The target is a TIGR02301 family protein from Paradevosia shaoguanensis, possibly just one domain of it: MSYPARAVDPLYQPQMERLAEIMGSLYFLEPLCKAGGVDWRAQMEGLISADEPDEDRRQRLAGAFNSGYTSFSRLYQTCTPSASEALTRLLVEAEKTARDVHSRYAE

The starting binder is a nanobody, numbered sequentially along its chain: QVQLVESGGGLVQAEGSLRLSCLVSGDVSLNITMGWYRQAPGKQREFVARIMLFDVTKYADSVRGRFTISKDNSKKTLYLQMGSLQPEDTAVYYCRLFGRESYWGQGTQVTVSS

Backbone model:
């Protein structure tokens, strides 16, 4: 059952939180697997700058990023094949989610 | 250490075009969010355009359809192609690179005469 949106959340808030979470997971996984060259913390800052959320929404986005980082740091100590596969899937999901959020937000 | 240097500004007649460049130096990839901002005399700095990872772009309403943001990773350069310029586009244009801290260039002056 979905919970009612808090205090005038935009309809895309859940997708933004998922994108922030993915960015946090990638922030952990890419250095672990010696992959990528993307600064995922900087990418999240760009997301926030574009959306200009109120403080409550900003804190939830930051929490999602931290949760994504922490959950993967607890699962993986080295770059196993499973970690590498997760990295690939998360990059695909990040692109789909980013495009979805942008289309809804930017009109 | 990261440095941003804008160029390509100048004086142009209304309805003219300019292309701004932002050269990024330092140990950084251009696979991160970058953007253009501008500040007109007596006004606050305002957003113009942004390019995110996956080439997702956003534009201020005032420039949509007239300006195009792009980048060339091999040259470590961010571009802003400005067309159909009007006097209200007169401003100092700044590029921004998002990292642990925001990095800003020194700005380049664009002046559009009538």
């Amino acid at each position: 059952m979905s919970y009612p949106a808090r205090a005038v959340d935009p309809l895309y808030q859940p997708q933004m939180e998922r994108l922030a979470e993915i960015m946090g997971s990638l922030y952990f996984l890419e250095p672990l697997c010696k992959a990528g060259g993307v600064d995922w913390r900087a990418q999240m800052e760009g997301l926030i700058s574009a959306d200009e959320p109120d403080e409550d929404r900003r804190q939830r986005l930051a929490g999602a990023f931290n949760s994504g980082y922490t959950s993967f740091s607890r699962l993986y100590q080295t770059c196993t094949p499973s970690a590498s596969e997760a990295l690939t899937r998360l990059l695909v999901e990040a692109e789909k989610t980013a495009r979805d959020v942008h289309s809804r937000y930017a009109e | 250490q990261v440095q941003l240097v804008e160029s390509g500004g100048g004086l142009v007649q209304a309805e003219g075009s300019l292309r701004l460049s932002c050269l990024v130096s330092g140990d950084v990839s251009l696979n991160i969010t970058m953007g253009w901002y501008r500040q007109a005399p007596g006004k606050q700095r305002e957003f113009v355009a942004r390019i995110m990872l996956f080439d997702v772009t956003k534009y201020a309403d005032s420039v949509r359809g007239r300006f195009t943001i792009s980048k060339d990773n091999s040259k470590k350069t961010l571009y802003l192609q400005m067309g159909s310029l009007q006097p209200e586009d007169t401003a100092v244009y700044y590029c921004r690179l998002f990292g642990r801290e925001s990095y800003w260039g020194q700005g380049t002056q664009v002046t559009v005469s009538s």

The site is mostly helical. The binder's CDR2 lies against target Val38, Trp40, Gln43 and Ala50 and along the helix from Ala94 to His102. CDR1 hydrogen-bonds to target Gln43, and CDR3 meets Gly46 and Ser49. All structures and binding effects here are computed, with nothing measured. Edited positions always belong to the binder.

## Design 1: positions 33 and 53

Introduce Thr33→Ile and Leu53→Phe, and what you get is a predicted improvement in binding. In CDR1, Thr33 only grazes the target, whereas Ile packs against its Gly46 and Leu47. In CDR2, Phe53 keeps target Trp40 and Gln43, trades away Val38, and reaches Leu19, Met23 and Ala98. Both edits plausibly bury more nonpolar surface, though their shares cannot be separated. Both carry forward.

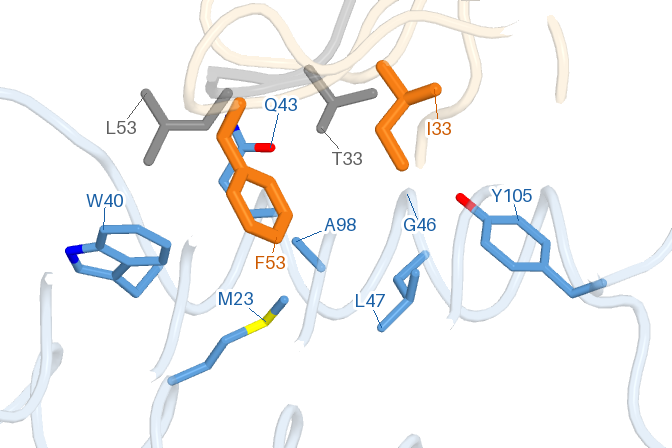
Thr33→Ile and Leu53→Phe near target Met23, Trp40, Gln43 and Leu47, with old side chains gray, new ones orange and target residues blue. Each close-up shows one of several predicted models, with close polar atoms joined by dashes; the text follows the consensus of the predictions, so the two can differ.

## Design 2: positions 32 and 98

The Ile32→Val, Phe98→Ile variant is thought to be less able to bind than the best design so far. Ile32 in CDR1 skims target Ala42 and Gln43, while Phe98 in CDR3 covers Gly46, Ser49 and Ala50. The variant has no reliable pose, so lost packing from the smaller side chains is only a guess.

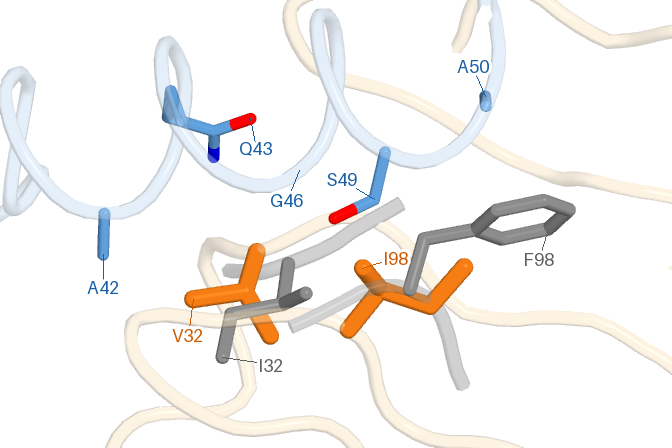
Ile32→Val and Phe98→Ile near target Ala42, Gln43, Gly46, Ser49 and Ala50.

## Design 3: positions 53 and 54

The Phe53→Tyr, Phe54→Tyr form is predicted to grip the target less tightly. Both rings sit in largely nonpolar surroundings, with Phe54 of CDR2 against target Trp40, Leu91, Ala94 and Glu95. The model cannot place the variant confidently. Either added hydroxyl may be costly to bury.

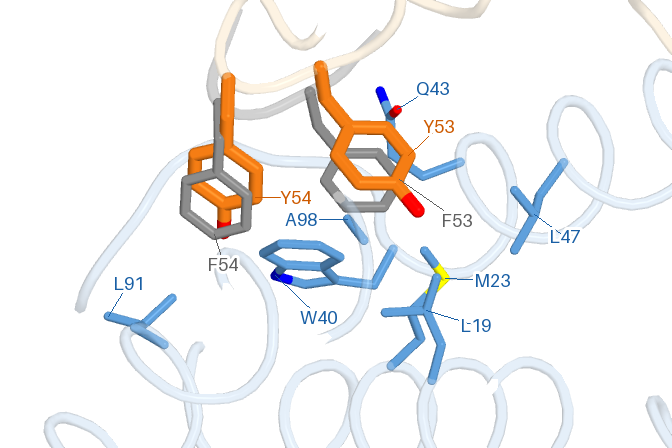
Phe53→Tyr and Phe54→Tyr near target Leu19, Met23, Trp40 and Leu91.

## Design 4: position 54

Introduce Phe54→Lys and computed binding declines sharply. No dependable pose emerges. Although target Glu95 offers an opposite charge, lysine probably cannot replace the ring's packing against Trp40, Leu91 and Ala94.

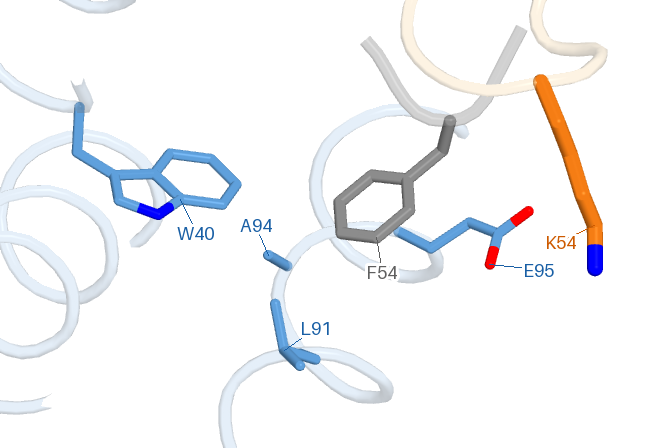
Phe54→Lys near target Trp40, Leu91, Ala94 and Glu95.

## Design 5: position 54

Phe54→His is expected to leave the binder far less able to bind. Its placement is again uncertain. Histidine keeps a flat ring but is smaller and more polar, suggesting that this patch needs hydrophobic bulk as well as shape.

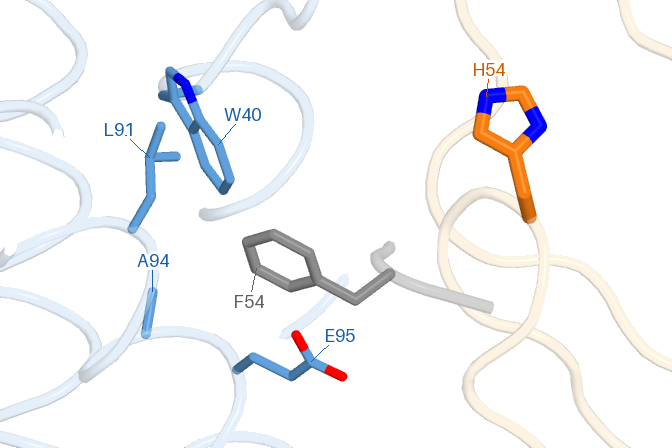
Phe54→His laid onto the earlier design's pose, near target Trp40, Leu91, Ala94 and Glu95.

## Design 6: positions 98 and 100

The Phe98→Ile, Arg100→Met form grips much less tightly in the prediction. The edits remove the ring over target Gly46 and a CDR3 salt bridge to target Glu45. Any relief from repulsion near target Arg41 seems insufficient, but without a trustworthy pose neither edit can be singled out.

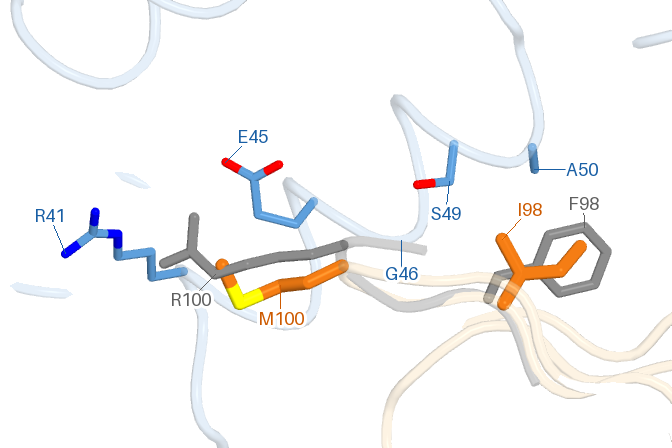
Phe98→Ile and Arg100→Met near target Arg41, Glu45, Gly46, Ser49 and Ala50.

## Design 7: position 58

Introduce Lys58→Leu and modelled binding improves. In CDR2, Lys58 packs against target His102 and forms a salt bridge with Glu107, while Leu keeps only the His102 contact. A few contacts elsewhere also disappear, so the contacts do not explain the gain. Perhaps a nonpolar side chain is cheaper to bury here. Leu58 joins the best design so far.

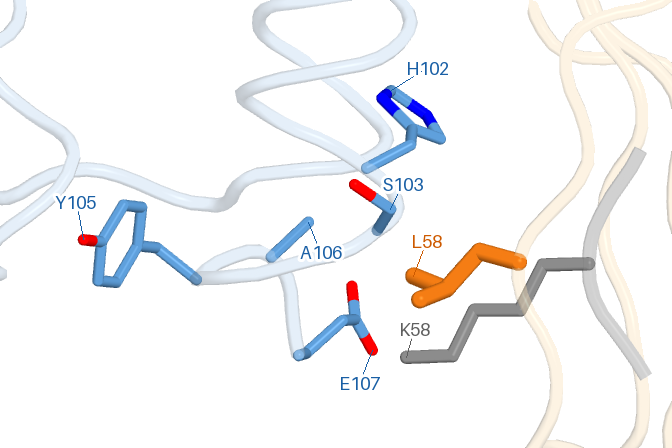
Lys58→Leu near target His102, Tyr105 and Glu107.

## Design 8: position 56

The Val56→Leu variant is thought to be less able to bind. Both side chains meet target Ala98, Arg99 and His102 from CDR2. The binder gains some contacts elsewhere, but its Ile33 loses target Gly46, Met52 loses His102, and Phe53 loses Trp40. The longer side chain may nudge its neighbors out of place.

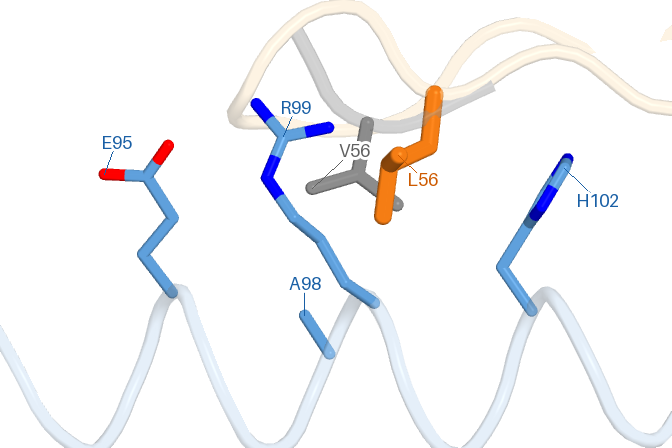
Val56→Leu near target Ala98, Arg99 and His102.

## Design 9: positions 33 and 56

The Ile33→Leu, Val56→Tyr form is predicted to hold the target far less tightly. No convincing pose results. Tyrosine may crowd the target helix at Ala98 to His102, consistent with leucine's result at 56, though altered branching against target Gly46 and Leu47 could also contribute.

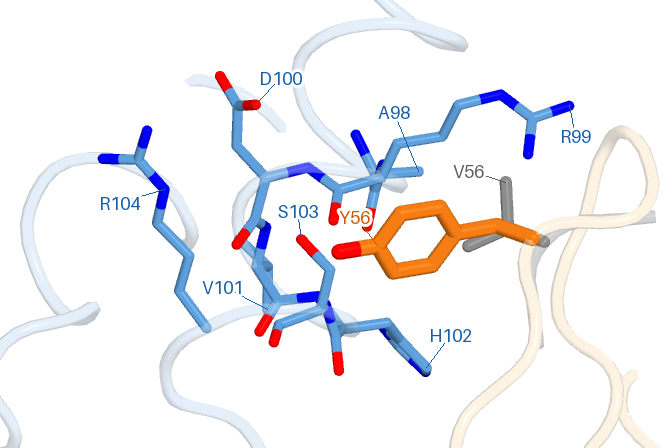
Val56→Tyr laid onto the earlier design's pose, near target Ala98, Arg99 and His102.

## Design 10: positions 55 and 98

Introduce Asp55→Asn and Phe98→Val, and predicted binding falls steeply. The model settles on no pose. Asp55 in CDR2 has no lasting target contact, so suspicion falls on losing the ring over target Gly46, Ser49 and Ala50. An effect of Asn55 on loop shape remains possible.

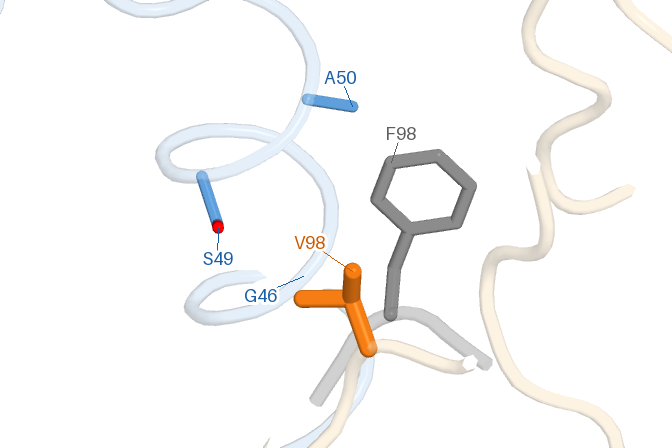
Phe98→Val near target Gly46, Ser49 and Ala50.

## Design 11: positions 52 and 58

Met52→Ser with Leu58→Lys is expected to leave the binder much less able to bind. Met52 in CDR2 packs against target Ala98 and His102, and Leu58 also meets His102. The variant's pose is unresolved. Earlier designs dock with Lys58, so the small, polar serine probably adds to the cost of restoring lysine.

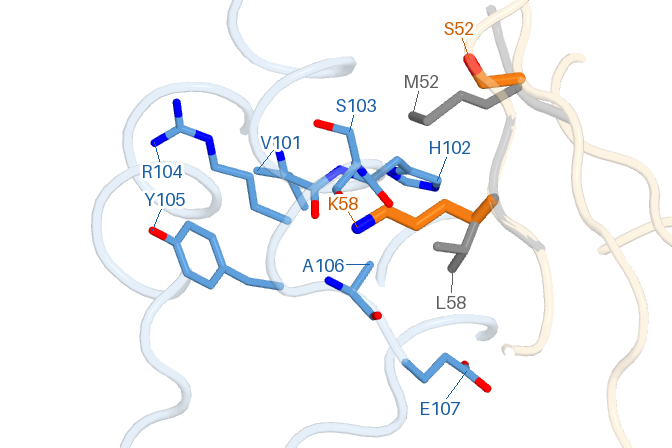
Met52→Ser and Leu58→Lys laid onto the earlier design's pose, near target His102 and Tyr105.

## Design 12: position 53

The Phe53→Ile form is modelled to grip about as tightly as the best design so far. Ile keeps target Trp40 and Gln43 but loses Leu19 and Met23, and binder Phe54 loses target Leu91. An aromatic ring therefore seems optional at 53. Phe stays.

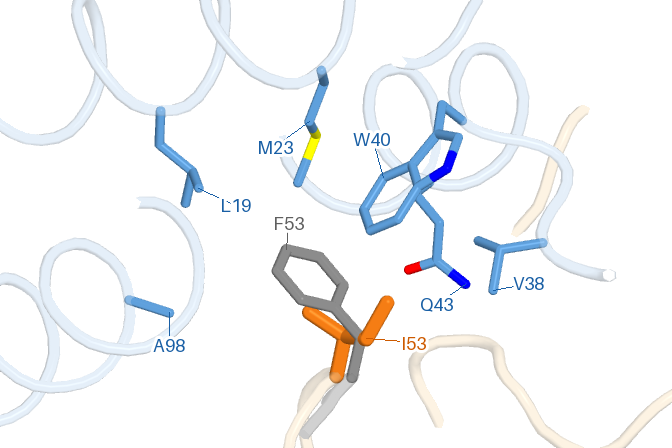
Phe53→Ile near target Leu19, Met23, Trp40 and Gln43.

## Design 13: position 53

Introduce Phe53→Thr and what follows is a predicted decline in binding. Thr touches target Met23 and hydrogen-bonds to His102, but gives up Leu19, Trp40 and Gln43. Since Ile retains Trp40 and Gln43 at no apparent cost, packing there probably matters more than the new bond.

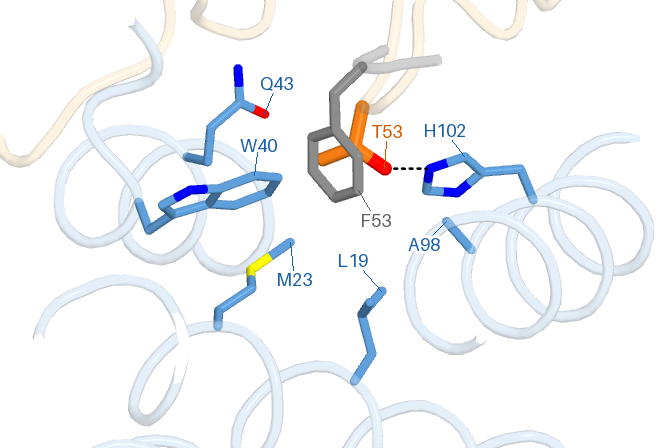
Phe53→Thr near target Met23, Trp40, Gln43 and His102.

## Design 14: position 32

The Ile32→Leu variant is thought to be better able to bind. Ile only brushes target Gln43, whereas Leu packs against Ala42, perhaps because it branches farther from the backbone. The gain comes despite binder Phe54 losing target Trp40. Leu32 carries forward.

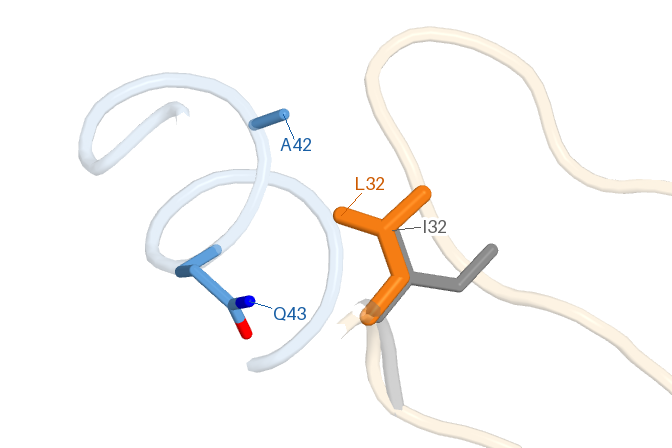
Ile32→Leu near target Ala42 and Gln43.

## Design 15: positions 54 and 57

The Phe54→Leu, Thr57→Val form is computed to grip far less tightly. Leu54 keeps target Glu95 but loses Leu91, Ala94 and the backbone hydrogen bond to Arg99. Val57 in CDR2 loses only a glancing contact with target His102. Position 54 is the likelier cause, hinting that hydrophobicity alone is insufficient there.

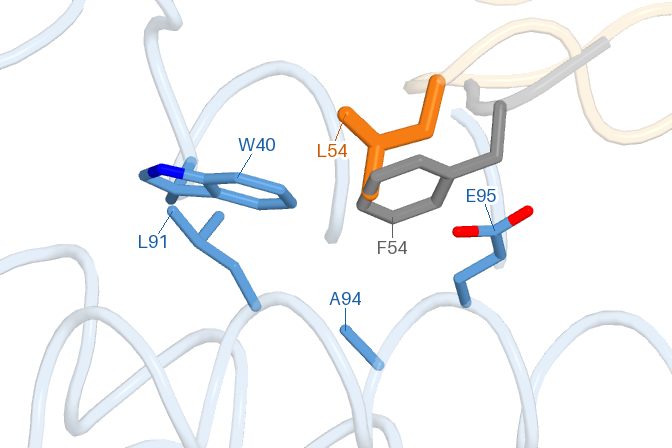
Phe54→Leu near target Trp40, Leu91, Ala94 and Glu95.

## Design 16: positions 54 and 56

Introduce Phe54→Arg and Val56→Asn, and predicted binding drops heavily. Arg54 retains only target Glu95. Asn56 hydrogen-bonds to the backbone of target Arg99 but leaves His102, and binder Arg100 loses its salt bridge, by now with target Asp39. New contacts elsewhere apparently cannot offset these losses, and the two edits' effects cannot be separated.

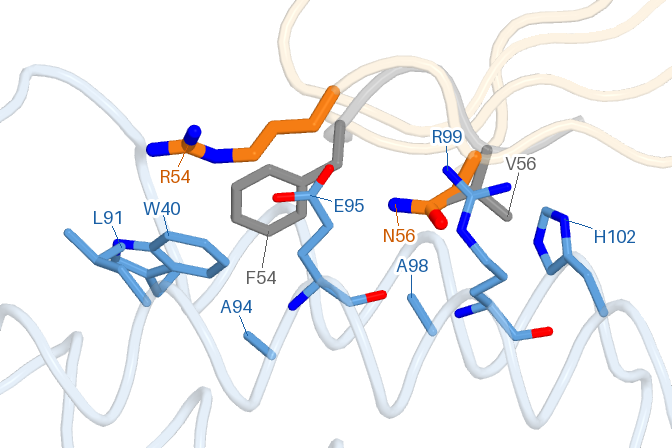
Phe54→Arg and Val56→Asn near target Leu91, Glu95, Arg99 and His102.

## What this target wants

The best design overall is Design 14, which combines Ile32→Leu, Thr33→Ile, Leu53→Phe and Lys58→Leu. It is predicted to bind far better than the start, with a confidently modelled interface.

Its sequence is: QVQLVESGGGLVQAEGSLRLSCLVSGDVSLNLIMGWYRQAPGKQREFVARIMFFDVTLYADSVRGRFTISKDNSKKTLYLQMGSLQPEDTAVYYCRLFGRESYWGQGTQVTVSS

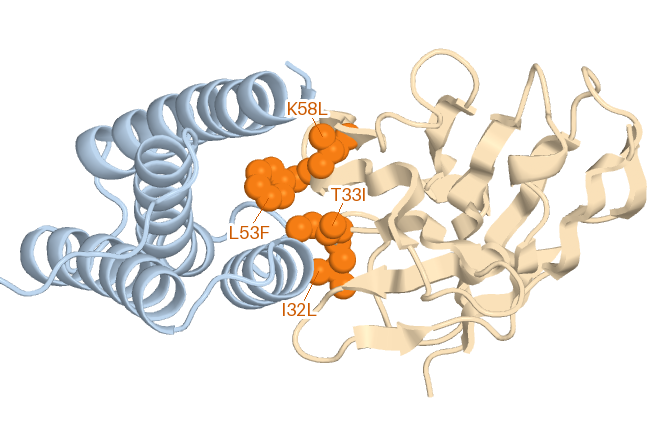
The final complex, with the target pale blue, the binder pale orange and side chains that differ from the start as orange spheres.

The predictions favor closely fitted nonpolar side chains, especially in CDR2. Phe54 against target Leu91, Ala94 and Glu95 has the strongest support, since every variant replacing it fares worse. Position 53 suits Phe or Ile against target Trp40 and Gln43. Compact Val56 fits beside target Ala98 and Arg99, with Met52 and Leu58 against His102.

In CDR1, they favor Leu32 against target Ala42 and Ile33 over Gly46 and Leu47. In CDR3, they favor keeping Phe98 over target Gly46, Ser49 and Ala50, and Arg100 near Asp39. The evidence for positions 33, 52, 98 and 100 comes only from paired edits.

The predictions disfavor polar or charged side chains at 53 and 54, extra bulk at 56 and smaller side chains at 98. They give little reason to trade nonpolar packing for a hydrogen bond or salt bridge.